The binder covers a surface of magnesium-dependent phosphatase 1 from Brachionus that is built from loops and short stretches of helix, with tyrosines, histidines and prolines set among charged side chains. The binder is a 63-residue miniprotein that meets this surface with its N-terminal loop and helices 1 and 4. All structures and binding effects here are model predictions, and experiments might show otherwise.

Target sequence: MSEDLIDNDLINYWKSMKKKPKIIVFDLDYTLWPYYVDCHASPPIIKTNEKTTYGAQKIIDSSGLQMNGFKDVNKILYTLKNYCLNEQNNEYLAIASRSTTRDLALETIEALGWTKYFSSFQIYPSSKTIHMRKIIEELQMNDYESILFFDDEYHNIKTTQSLKLTPIEINPSVGLDMKTLIHGFERFQSKNK

Starting binder: MPPKFNPERFRESLLAILEFYGFRQLRGYIDVEPILRVFKTEEAYRRFYKEFRDAAEELAARR

Co-folded model of the target and the binder:
Amino acid sequence: MSEDLIDNDLINYWKSMKKKPKIIVFDLDYTLWPYYVDCHASPPIIKTNEKTTYGAQKIIDSSGLQMNGFKDVNKILYTLKNYCLNEQNNEYLAIASRSTTRDLALETIEALGWTKYFSSFQIYPSSKTIHMRKIIEELQMNDYESILFFDDEYHNIKTTQSLKLTPIEINPSVGLDMKTLIHGFERFQSKNK
Amino acid sequence: MPPKFNPERFRESLLAILEFYGFRQLRGYIDVEPILRVFKTEEAYRRFYKEFRDAAEELAARR
Repeated sequence: MSEDLIDNDLINYWKSMKKKPKIIVFDLDYTLWPYYVDCHASPPIIKTNEKTTYGAQKIIDSSGLQMNGFKDVNKILYTLKNYCLNEQNNEYLAIASRSTTRDLALETIEALGWTKYFSSFQIYPSSKTIHMRKIIEELQMNDYESILFFDDEYHNIKTTQSLKLTPIEINPSVGLDMKTLIHGFERFQSKNK
Repeated sequence: MPPKFNPERFRESLLAILEFYGFRQLRGYIDVEPILRVFKTEEAYRRFYKEFRDAAEELAARR
């Protein structure tokens, strides 16, 4: 159901946390959506009048490839942004992606209705330590340890360990789901006391 | 259904990776056509793409 974007268990878990991340950073490809936007997709991105099996507006590329995210992602982003994170507490969502096609990635994010959830869009090939530095700088923060980071590639998990953030490896077959998000919150709290 | 490999986008992405990491001069030595004909599954293309990007990043870090 497209109308069921609120997850009360997530809201209650967030309220119970003693140590909350300030910035939750997501990879794109095989973390939020099941494709490489730079090598699988062709512009333009088209909103259709159809629905996915989980009730979201079906989005396709110019060749008819379905561009929708993993099934939990709409609910996760909506609930986090509207009921959990508070910008007055410097709590944000951000993107860190090594995709070569920033413009197509942003077009896809916009078509999915996700643009309004994120406060930083770091999309370019580099070591993700650079992405994290740019996110911290853009949001005028100074605490890498406050980052909770989700990525499906061990390379990026390993590369960012030196920043002492909390990295969570995503299973690319399922992407970000509610179970994995809660596991990430558990790991964040354990690492930060 | 997982997305299907798109040969033209794949070629462009490999070449863009070389440019982004500062290996533009290698574009003339990379022949993507045999690569496009050898891999028969989406999983094989995904593995190659991941490894190609990781290798470019690691090599760039050593320069």

Each step makes one or more swaps in the template, the best design so far, and is judged against it.

## Step 1: S13G

The S13G mutant is predicted to be strongly affinity-reducing. In helix 1, S13 hydrogen-bonds to the backbone of target D38, whereas glycine only grazes target T100. Losing the hydroxyl probably matters, and glycine may also loosen the helix. The starting design remains the template.

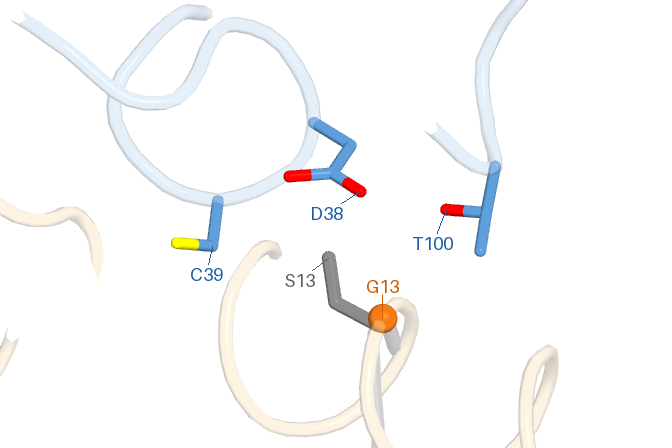
S13G near target D38, C39 and T100, with the old side chain in gray, the new one in orange and target residues in blue. These views use one predicted model apiece and draw its polar contacts as dashes; the description keeps to bonds found in a majority of the models.

## Step 2: Y49F and R53A

For Y49F with R53A, modelled binding deteriorates sharply relative to the template. In helix 4, Y49 lies against target Y36, D38 and C39 and hydrogen-bonds to D38, while R53 forms a salt bridge with D38 and bonds to the target R98 backbone. F49 keeps no stable contact, and A53 only brushes target R98 and P125. Removing both partners of that carboxylate is a plausible cause, but the swaps cannot be judged separately. Neither is kept.

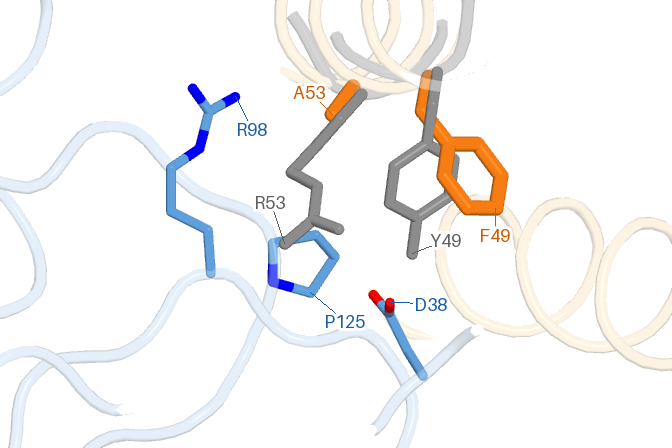
Y49F and R53A near target D38, R98 and P125, with the old binder laid onto the new pose.

## Step 3: D54L

With D54L, the binder is expected to hold the target far less firmly. D54, in helix 4, forms a salt bridge with target R98 and touches target H155. Leucine retains the H155 contact and removes a like charge near target E153, but offers the arginine no polar partner, which probably outweighs that relief. The template stands.

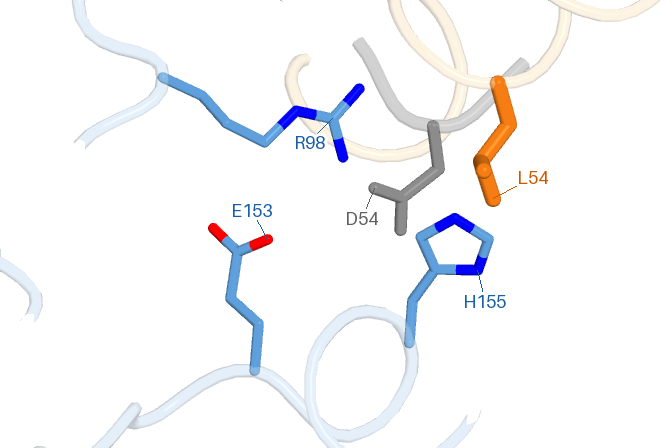
D54L with target R98, E153 and H155.

## Step 4: R46L

Under R46L, predicted affinity decreases. R46, in helix 4, rests against target Y30 and Y36. The shorter leucine trades Y30 for target H40, and binder Y49 loses touch with Y36. Arginine's long, flat-ended side chain may suit these rings better, and it stays.

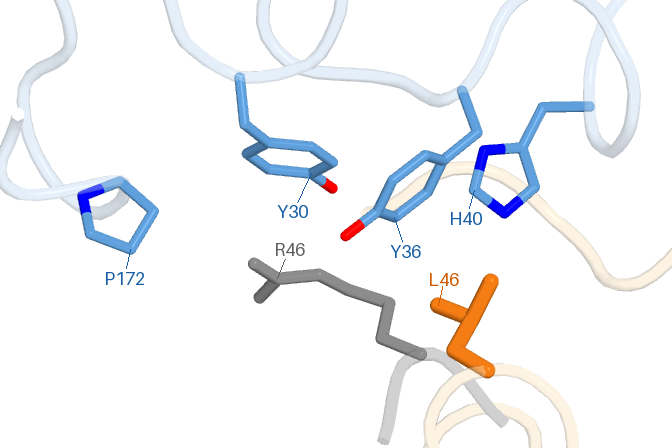
R46L with target Y30, Y36, H40 and P172.

## Step 5: E42L

Computed binding under E42L is severely impaired. E42, in helix 4, hydrogen-bonds to target H40. Leucine still reaches the imidazole but cannot bond to it, suggesting that nonpolar contact is a poor substitute here. The swap is dropped.

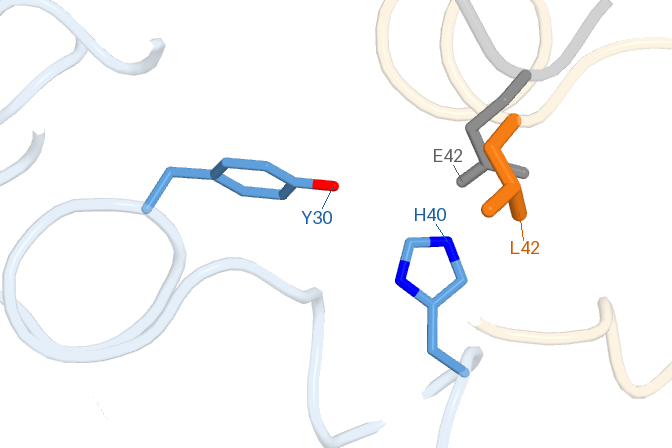
E42L with target Y30 and H40.

## Step 6: N6A

Next to the template, the N6A variant is predicted to bind about equally well. The loop residue N6 hydrogen-bonds to target S42. Alanine gives this up, but its backbone bonds to that of target C39, so the amide appears dispensable. With no gain, the template keeps N6.

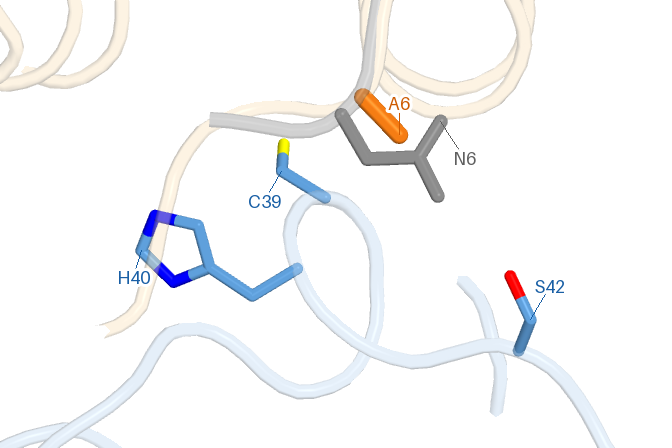
N6A with target C39, H40 and S42.

## Step 7: R46F and Y49L

The R46F and Y49L double mutant is classed as strongly affinity-reducing in the model. The swaps replace the helix 4 side chains that cover target Y30, Y36, D38 and C39, and leucine lacks the hydroxyl that bonds to D38. The variant cannot be placed reliably on the target, so its contacts are unknown and neither swap can be singled out. Both are discarded.

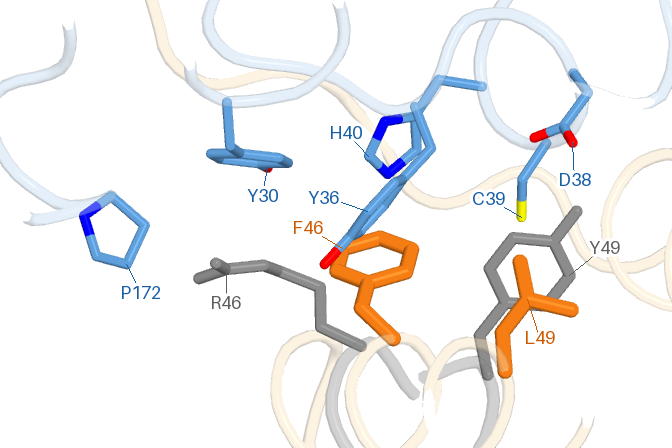
R46F and Y49L with target Y30, Y36, D38, C39 and H40.

## Step 8: R9H and Y21H

For R9H with Y21H, both in helix 1, predicted binding improves. R9 touches target C39 and bonds to the backbone of target D38 and A41; H9 keeps C39 and A41 but exchanges D38 for a hydrogen bond to target S42. Y21 lies against target P125 and S126 and bonds to the S126 backbone, whereas H21 bonds to the P125 backbone.

Between them, binder S13 shifts its hydrogen bond from target D38 to T100, which binder I17 now touches too. The compact histidines may let the helix seat better, though the credit cannot be divided. This variant becomes the template.

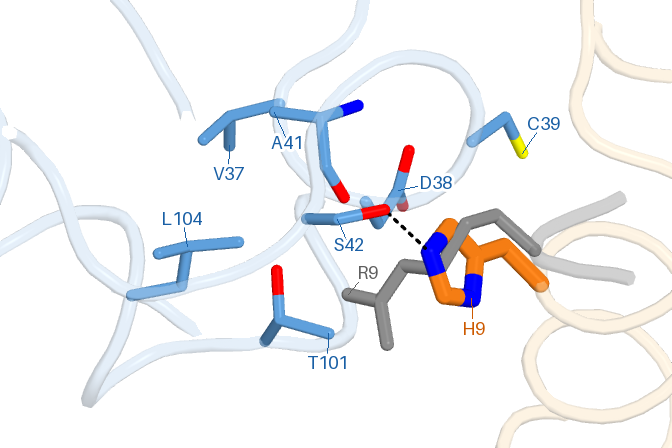
R9H with target D38, C39, A41 and S42.

## Step 9: E58D

With E58D, the binder is modelled to hold the target about as firmly. Both acids, late in helix 4, only skim target H155, so shortening the side chain probably has little to disturb. E58 is retained.

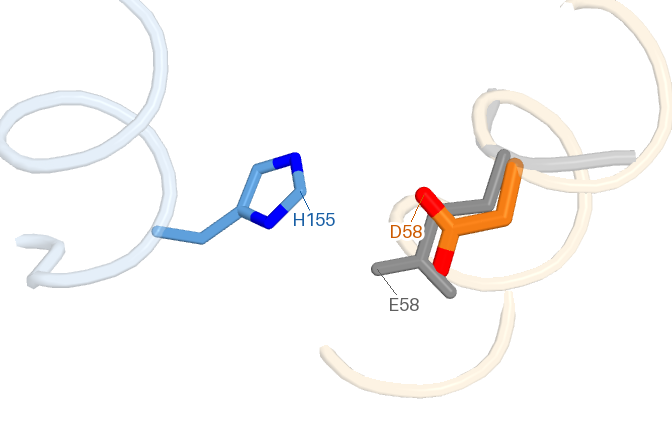
E58D with target H155.

## Step 10: K4R

Given K4R, affinity is expected to stay roughly level. Lysine and arginine carry the same charge, and from this loop position each makes only glancing contact with target C39 and H40. The template is unchanged.

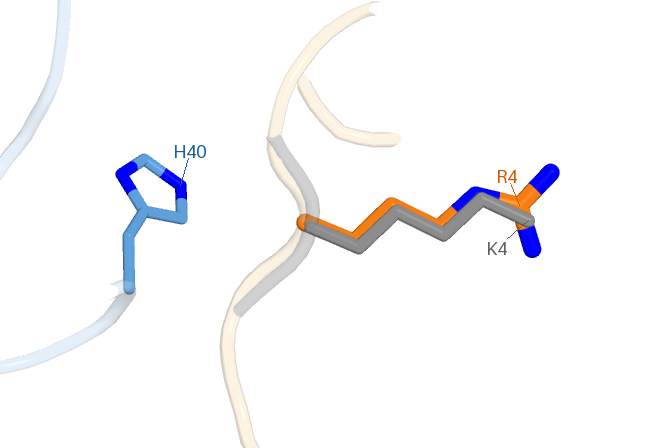
K4R with target H40.

## Step 11: F5L and E42V

Predicted binding under F5L with E42V is greatly impaired. From the loop, the F5 ring lies against target Y36, C39 and H40, of which leucine keeps only C39. Valine loses the E42 hydrogen bond to H40 and merely brushes target Y30. Step 5 suggests that losing E42 could be enough, so the cost of F5L is unknown. Neither is carried forward.

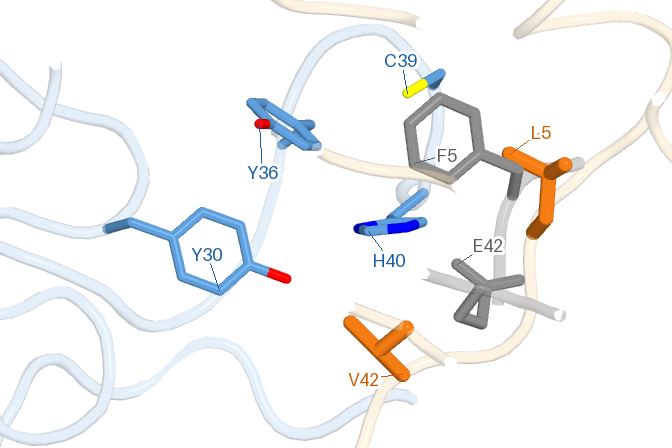
F5L and E42V with target Y30, Y36, C39 and H40.

## Step 12: P3I

Compared with the template, the P3I variant is computed to bind better. P3 sits against target Y35, H40 and L65, yet isoleucine makes no lasting contact. Instead, binder K4 gains a hydrogen bond to the target P34 backbone and settles against H40. The benefit seems indirect: removing proline's rigid ring may let the loop rearrange. P3I joins the template.

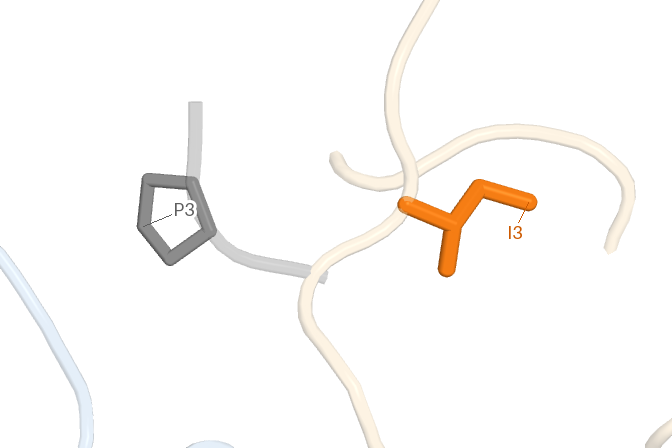
P3I, with the old binder laid onto the new pose and no target residue close enough to be drawn.

## Step 13: H9R and F20E

The H9R and F20E double mutant is predicted to be affinity-reducing. R9 regains the target D38 backbone but loses the bond to target S42. In helix 1, F20 spreads over target Y124, P125 and S126; glutamate keeps P125 and hydrogen-bonds to S126, but leaves Y124. Either the reversion or the lost aromatic ring could be responsible, and both swaps are set aside.

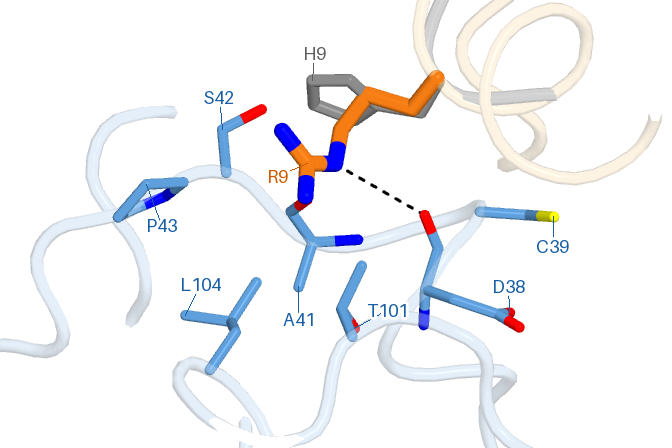
H9R with target D38, C39, A41 and S42.

## Step 14: D54E

For D54E, modelled binding deteriorates. Glutamate preserves the charge and the contact with target H155, yet the salt bridge to target R98 disappears, and binder E57 no longer rests against H155. The extra methylene apparently misplaces the carboxylate. D54 stays.

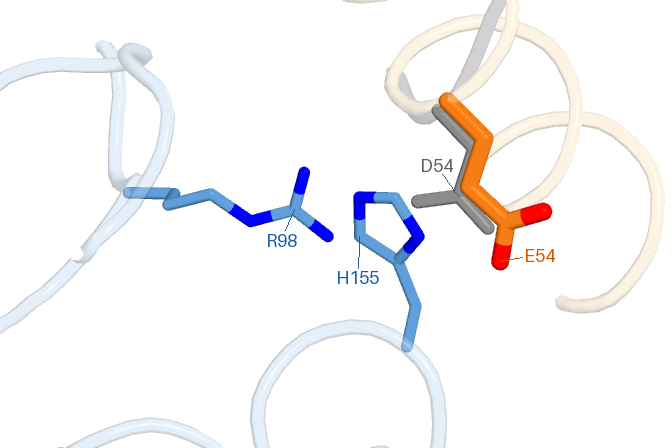
D54E with target R98 and H155.

## Step 15: D54N

With D54N, the binder is expected to hold the target about as firmly. Asparagine replaces the salt bridge to target R98 with a hydrogen bond, keeps target H155 and removes the like charge near target E153. Together with leucine and glutamate, this suggests that a short polar group engaging R98 matters more than charge. The template retains D54.

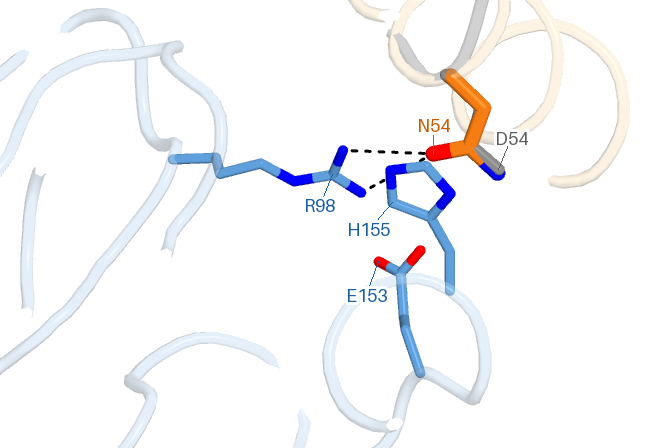
D54N with target R98, E153 and H155.

## Step 16: E42Q

Given E42Q, predicted affinity falls steeply. Glutamine resembles glutamate in shape, but loses the hydrogen bond to target H40 and hardly reaches the ring. Binder K4 also lets go of target P34 and H40, while binder I3 moves against target H40 and L65. As leucine also fares badly, the carboxylate itself appears important. The swap is not adopted.

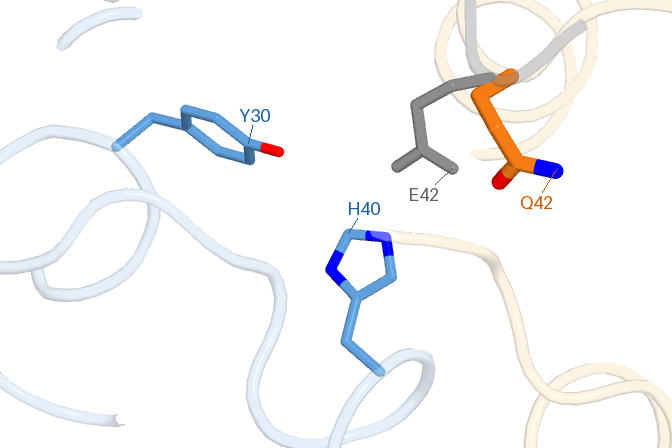
E42Q with target Y30 and H40.

## Final design

The best design overall is the template from step 12, carrying P3I, R9H and Y21H. It is predicted to bind better than the starting design, and its interface is modelled with confidence.

Final binder: MPIKFNPEHFRESLLAILEFHGFRQLRGYIDVEPILRVFKTEEAYRRFYKEFRDAAEELAARR

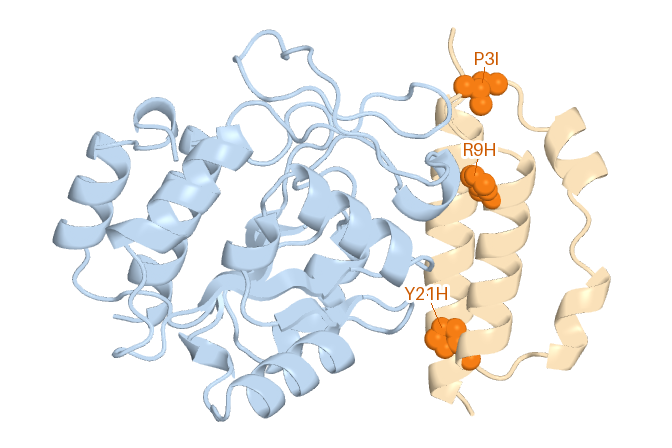
The whole final complex, with the target in pale blue, the binder in pale orange and side chains that differ from the start as orange spheres.

## What the target favors

On helix 4, the predictions favor glutamate at 42 for target H40, arginine over leucine at 46 beside target Y36, and aspartate or asparagine at 54 for target R98. Y49 and R53, tested only in double swaps, are best kept; in the final model they engage target D38 and E153, respectively. E57, never swapped, links target R98, S127 and H155.

On helix 1, they favor serine over glycine at 13, near target T100, and histidines at 9 and 21, introduced together, for the loops around target S42 and P125. Aromatic F5 and F20 cover target Y36 and Y124, though neither was tested alone. Isoleucine is preferred to proline at 3, while positions 4, 6 and 58 tolerate the swaps tried.

The changes to avoid are chiefly those that remove a well-placed polar group: leucine at 42 or 54, glycine at 13, and even the conservative-looking E42Q and D54E.